# Designing a nanobody against very short patch repair endonuclease

The target is very short patch repair endonuclease from Bacilli, possibly a single domain of it: MLDVMTEEQRRKNMRAIKSVSKLESIVTKVLWKEGFRFRRNSKKLEGKPDISIKKYKVVIFIDSCFFHRCPLHGNIPKTNHEFWKKKLERNQERDKEVNQYYERLNWNILRIWEHDVKNDIEDVVRAISTFIKESKVN

The starting nanobody, numbered sequentially along its chain: EVQLVESGGGLVQAGGSLRLFCAASGFTFSVYSMAWLRQAPGKRREWVALISYSGRTDYADSVKDRFTISRDNAKNTVSLQMNSLKPEDTAIYFCARYQGSFADLWGQGTQVTVSS

Computed backbone of the complex, before any changes:
């Protein structure tokens, strides 16, 4: 019951994971070329942020639309609905806990949706750049 | 210091129009998605409209084609143009900042009352 998922749904989930990882790499390449220095995919920081800069207390997450239930694309699958509802709600609660963790430590946290990276990667880079620069001013 | 302040609410006749405003202060407004939500008497707070930091918009089906969300990053404001208002639109309207899938900052709300 808990693991009953259509083969089609499994394929969609795997494509979504691969897509986000690929888009993240493009974003980080552009940021690096622009002179930003950061750590990618930290395993030690709470929530395992995709981009972090400890010196400026910055963490940035690039969230998949499905697993983090973005407002535009975060529909709960009808097949095995109660399982997915519980799983996705648990993911959202974990995201909230991670956000609160960094807020209590006065870190600068930003979450970027995968759909924004897909739609306009230059806007995403500009937003991240602005965020990092403003975080340096204490 | 970090806050959202709504304004523009009031009493309006059915079929009329109203424009709500939300002023943001104390944070980097331009990198956040912003939304309007509403809460009618005895009902749960419901999503109305969202505008991403890049300007993409989305609307609840019940207000689509009648409401328009917009933002001005130079003035740190979000607005909601509400046309063809119905008594069912009567609610307290809240401006919210989204961080991921959660609203993590809310205004106090502004009352909109639509009389028949």
């Amino acid at each position: 019951m808990l693991d009953v998922m259509t083969e089609e749904q499994r394929r969609k989930n795997m494509r979504a994971i691969k897509s986000v990882s690929k888009l993240e790499s493009i974003v980080t390449k552009v940021l690096w070329k622009e002179g930003f220095r950061f750590r990618r995919n930290s395993k030690k920081l709470e929530g395992k942020p995709d981009i972090s800069i400890k010196k400026y207390k910055v963490v940035i997450f690039i969230d998949s639309c499905f697993f983090h239930r973005c407002p535009l694309h975060g529909n709960i699958p009808k097949t095995n609905h109660e399982f997915w509802k519980k799983k996705l709600e648990r993911n959202q609660e974990r995201d909230k806990e991670v956000n609160q963790y960094y807020e209590r430590l006065n870190w600068n946290i930003l979450r970027i949706w995968e759909h924004d990276v897909k739609n306009d990667i230059e806007d995403v880079v500009r937003a991240i750049s602005t965020f990092i620069k403003e975080s340096k001013v204490n | 210091e970090v806050q959202l302040v709504e304004s523009g609410g009031g009493l309006v006749q059915a079929g009329g129009s109203l424009r709500l405003f939300c002023a943001a202060s104390g944070f980097t407004f331009s990198v956040y998605s912003m939304a309007w939500l509403r809460q009618a008497p005895g009902k749960r707070r419901e999503w109305v409209a969202l505008i991403s930091y890049s300007g993409r918009t989305d609307y609840a089906d019940s207000v689509k084609d009648r409401f328009t969300i917009s933002r001005d990053n130079a003035k740190n404001t979000v607005s909601l143009q509400m046309n063809s208002l119905k008594p069912e639109d009567t609610a307290i309207y809240f401006c919210a900042r989204y961080q991921g899938s959660f609203a993590d900052l809310w205004g106090q709300g502004t009352q909109v009352t639509v009389s028949s």

Every structure and every change in binding described here comes from prediction, not from measurement.

## The CDR1 and CDR3 side chains near the target

What does the replacement Y32I do in the nanobody's CDR1?

The candidate scores about level with the starting design, which remains the running best. Y32 only grazes the target's I109 and F131, and isoleucine just as lightly touches its L110. Elsewhere, the binder's R97 gains a salt bridge to the target's E103, while the binder's Q99 stops packing against L110. One bulky, water-avoiding side chain can apparently stand in for another here.

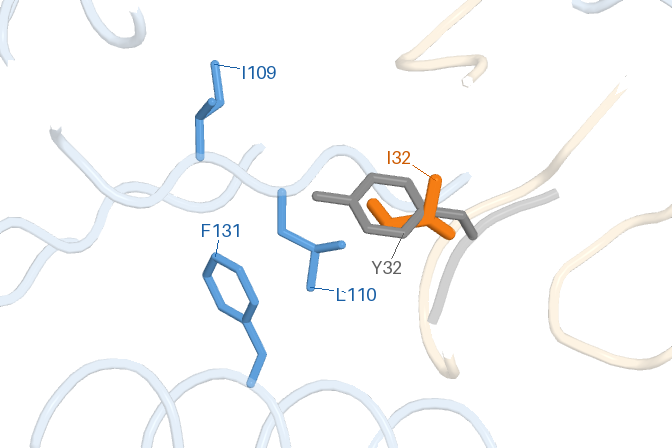
Y32I is shown beside the target's I109, L110 and F131, with the old side chain in gray, the new one in orange and target residues in blue. Throughout, dashed lines are the polar contacts of just the one model drawn; the description keeps to bonds found in a majority of the models.

How does Y98R, in CDR3, fare?

It is expected to help, and the candidate becomes the running best. Y98 has no lasting contact with the target, and arginine merely brushes the target's P71, so direct contacts do not explain the gain. The binder's Y53 and S54 now lie against the target's D123, which may reflect a small shift in how the nanobody sits.

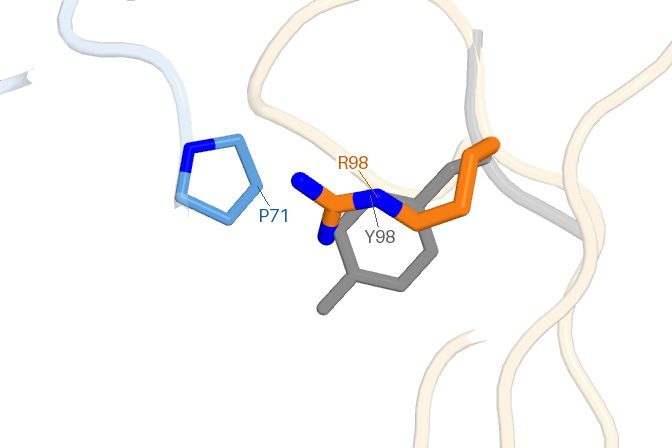
Y98R is shown with the target's P71.

## CDR2 and CDR3 along the target's helices and strand

What happens with Y53L in CDR2?

Predicted binding is essentially unchanged, and the running best keeps its tyrosine. That ring covers a patch formed by the target's I112, D116, D123, V124 and A127, whereas the smaller leucine reaches only D116. New hydrogen bonds from the binder's S52 and S54 to D116 may make up for the lost packing.

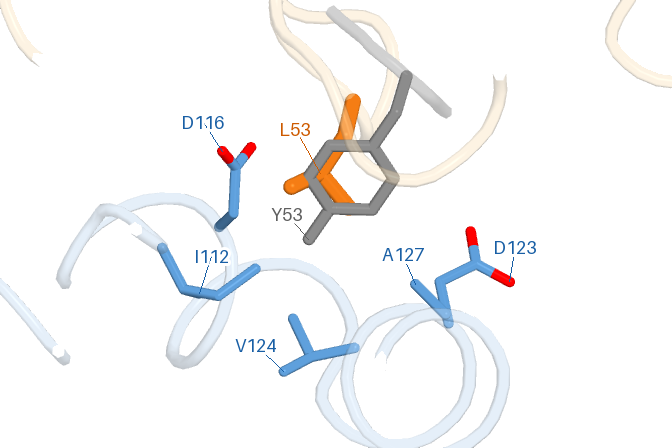
Y53L is shown against the target's I112, D116, D123, V124 and A127.

What comes of making Q99F and S101L together in CDR3?

The candidate scores far below the running best and is set aside. Before the change, Q99 hydrogen-bonds to the backbone of the target's strand at I109 and R111. S101 hydrogen-bonds to the target's Q92 and the backbone of its H68. Neither new side chain can form such bonds, a plausible cause of the drop. However, the candidate cannot be placed reliably on the target, so its contacts are unknown, and the blame cannot be divided between the replacements.

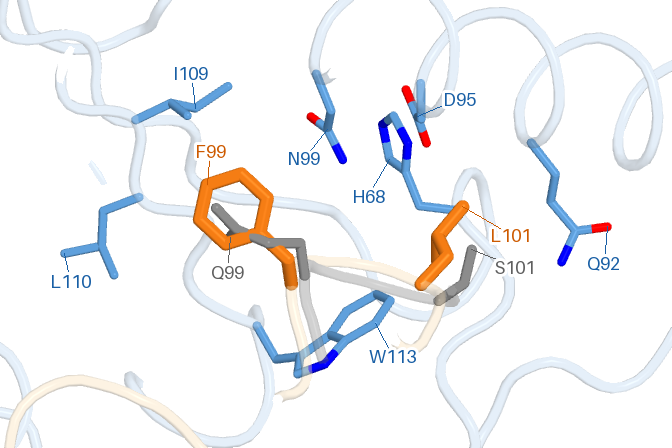
Q99F and S101L are shown with target residues including H68, Q92, I109 and W113.

What is the effect of Y53F?

This candidate is predicted to bind better and takes over as the running best. Phenylalanine keeps the ring against the target's D116, D123, V124 and A127, dropping only the hydroxyl from the side chain. Nearby, the binder's S54 gains a hydrogen bond to the target's D120, and the binder's R56 forms a salt bridge with the same aspartate. A plain ring may suit this partly hydrophobic patch and let CDR2 settle toward D120, without giving up as much coverage as leucine does.

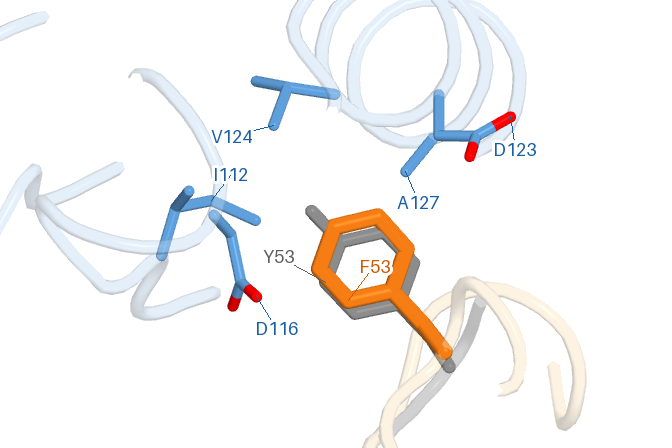
Y53F is shown against the target's I112, D116, D123, V124 and A127.

How do G100A and F102N fare as a pair in CDR3?

They are expected to hurt badly, and neither is kept from this candidate. G100 sits just within reach of the target's D63, R111 and W113, and alanine packs against R111 and W113. F102 lies along a target helix at D95, K96 and N99, but the smaller, polar asparagine holds only K96. The binder's S54 also loses its grip on the target's D120 and D123. Losing the ring's broad contact is a reasonable suspect, though this pair cannot establish it.

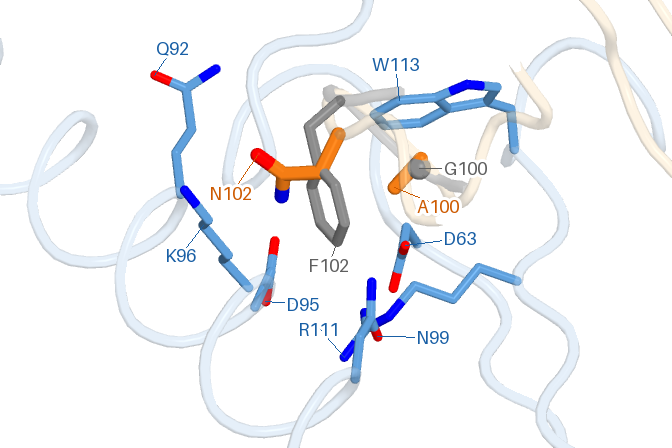
G100A and F102N are shown with target residues including D95, K96, N99, R111 and W113.

## CDR1 and the contacts around it

What does Y32G do?

The candidate is predicted to bind much worse, so Y32 stays. In the running best, this tyrosine rests on the target's L110, while glycine makes no stable contact. Over in CDR2, S54 and R56 both lose their bonds to the target's D120. Since isoleucine is tolerated at this position, the likely need is for bulk, perhaps to support the binder's own loops as much as to touch the target.

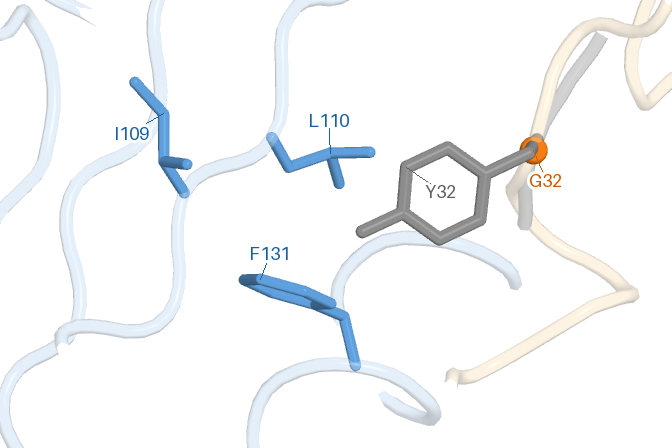
Y32G is shown beside the target's I109, L110 and F131.

What follows from combining L50G in CDR2 with G100A in CDR3?

The candidate scores above the running best, and both replacements are carried forward. Glycine gives up L50's contact with the target's P71, but the binder's D58 now packs against that proline. A100 settles against the target's W113, where glycine makes only glancing contact, and the binder's S101 leaves it. Removing the leucine may make room while the alanine's methyl group fills a gap, but neither is tested alone. The result does show that A100 can be accommodated, which adds to the suspicion of F102N in the earlier pair.

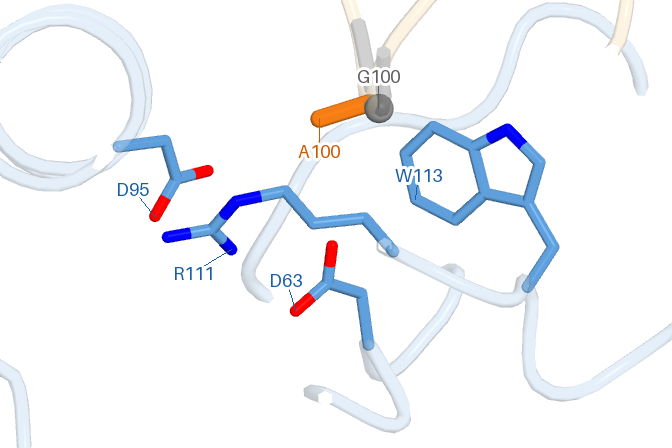
G100A is shown with the target's D63, D95, R111 and W113.

How does V31Q, in CDR1, turn out?

It is expected to hurt severely and is not adopted. V31 nestles against A127 and T130 on a target helix. With glutamine, no dependable binding arrangement emerges, so there are no new contacts to compare. A longer, polar side chain may fit poorly where the compact valine sits.

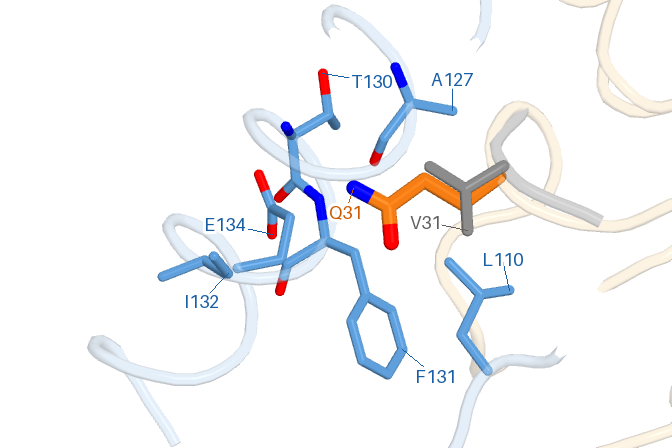
V31Q is laid onto the earlier design's pose, near target residues including A127, T130 and F131.

What about F53H in CDR2 together with A100S in CDR3?

The candidate is predicted to bind worse, leaving the running best in place. Histidine hydrogen-bonds to the target's D123 but gives up phenylalanine's packing across I112, D116, D123, V124 and A127. Serine still lies against the target's W113, as alanine does. The binder's S54 loses the target's D120 and D123, although the binder's R56 gains a salt bridge to D116. The larger change in contacts is at position 53, suggesting that a polar ring suits the patch poorly, but A100S may contribute too.

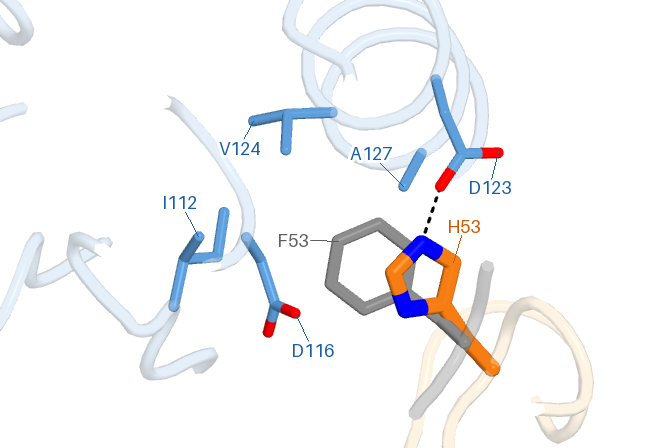
F53H is shown against the target's I112, D116, D123, V124 and A127.

What happens with V31L?

It scores far below the running best, and valine stays. Leucine keeps the contacts with the target's A127 and T130 and extends to F131. Meanwhile, the binder's F53 loses the target's I112, and the binder's D58 loses P71. The contacts alone hardly account for so large a drop. Because both glutamine and leucine fare badly, polarity is unlikely to be the whole story: the site probably wants valine's short, branched shape.

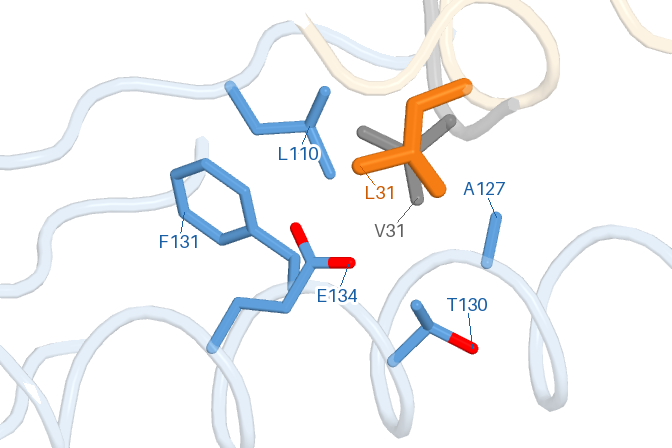
V31L is shown with the target's L110, A127, T130, F131 and E134.

## The polar edges of the interface

What do S52R and D58E do together in CDR2?

They make no clear difference to predicted binding and are not kept. S52 only skims the target's D116, whereas arginine forms a salt bridge with it. Glutamate gives up D58's packing on the target's P71 for a faint touch on L72, and the binder's S101 loses its hydrogen bond to the target's Q92. Gains and losses may cancel, and an exposed salt bridge often adds little because both charges are already well served by water.

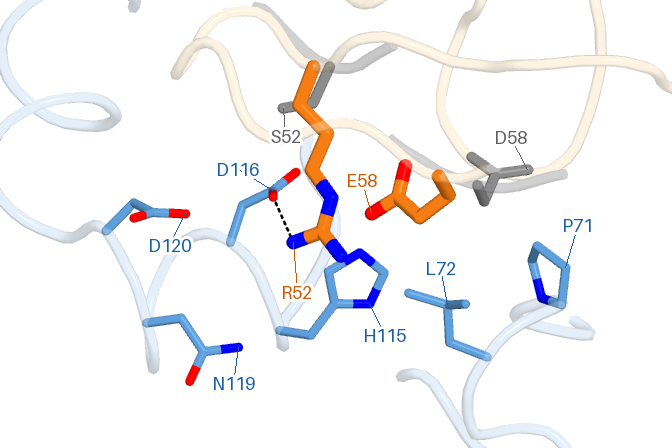
S52R and D58E are shown with target residues including P71, L72 and D116.

How does the pairing of T28S in CDR1 and R56S in CDR2 fare?

The candidate scores about the same as the running best, which stands. S28 hydrogen-bonds to the target's E134, where threonine packs against it. S56 loses arginine's salt bridge to the target's D120 and has only slight contact with D116 and N119. The binder's S54 also lets go of D120, while the backbone of its S30 bonds to the target's R126. The D120 contacts therefore seem dispensable, at least when others form.

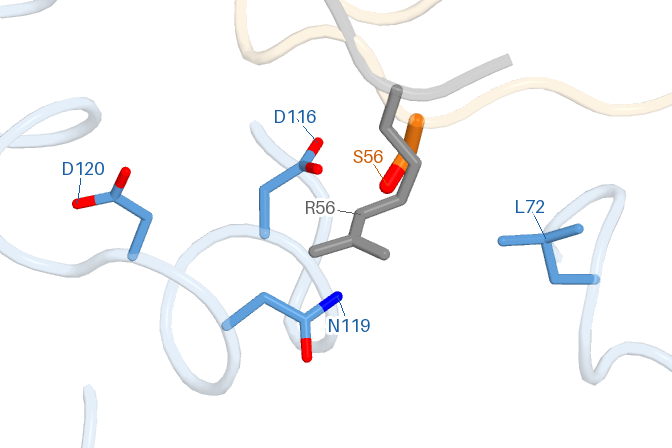
R56S is shown with the target's L72, D116, N119 and D120.

What does S30V do in CDR1?

It is expected neither to help nor to hurt, so serine remains. S30 has no persistent contact, and valine scarcely reaches the target's T130. The position probably lies too far out for a small hydrophobic group to matter.

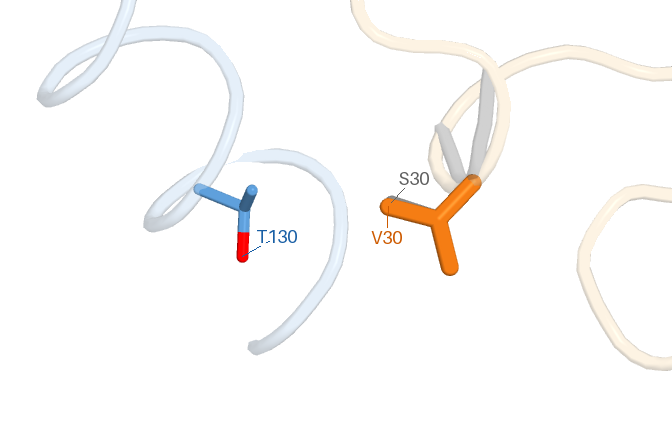
S30V is shown with the target's T130.

What does S101L do on its own in CDR3?

The candidate is predicted to bind worse and is set aside. Leucine packs against the target's P71, Q92 and W113, but cannot keep serine's hydrogen bond to Q92. The binder's S54 also shifts from the target's D120 and D123 to D116. A small polar residue seems to fit better than a larger hydrophobic one, consistent with the earlier pairing of S101L and Q99F.

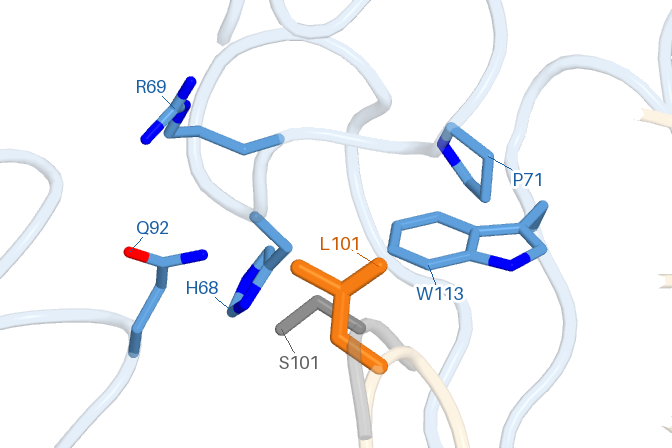
S101L is shown with the target's H68, R69, P71, Q92 and W113.

## What this target wants from a binder

The best design overall carries L50G, Y53F, Y98R and G100A. It is predicted to bind far better than the start, with a confidently modelled interface: EVQLVESGGGLVQAGGSLRLFCAASGFTFSVYSMAWLRQAPGKRREWVAGISFSGRTDYADSVKDRFTISRDNAKNTVSLQMNSLKPEDTAIYFCARRQASFADLWGQGTQVTVSS

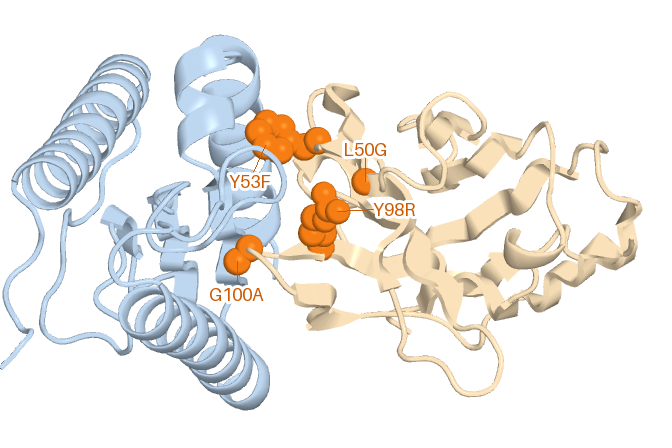
The final complex shows the target in pale blue and the binder in pale orange, with side chains that differ from the start as orange spheres.

The predictions favor a compact valine at binder position 31, against the target's A127 and T130, and a bulky side chain at 32, beside its L110. At 53 they favor phenylalanine, spread across the target's I112, D116, D123, V124 and A127.

In CDR3, they support keeping Q99 for its bonds to the target's strand backbone, S101 for its bond to Q92, and F102 along the helix at D95, K96 and N99. The evidence for Q99 and F102 comes only from paired replacements. G50 and A100 are favored together, with the alanine against the target's W113, and R98 is favored for reasons its contacts leave unclear.

Binder positions 28, 30, 52, 56 and 58 look more forgiving in the combinations tried. The predictions argue against longer side chains at 31, glycine at 32 and leucine at 101, and more tentatively against trading the hydrophobic rings at 53 and 102 for polar groups.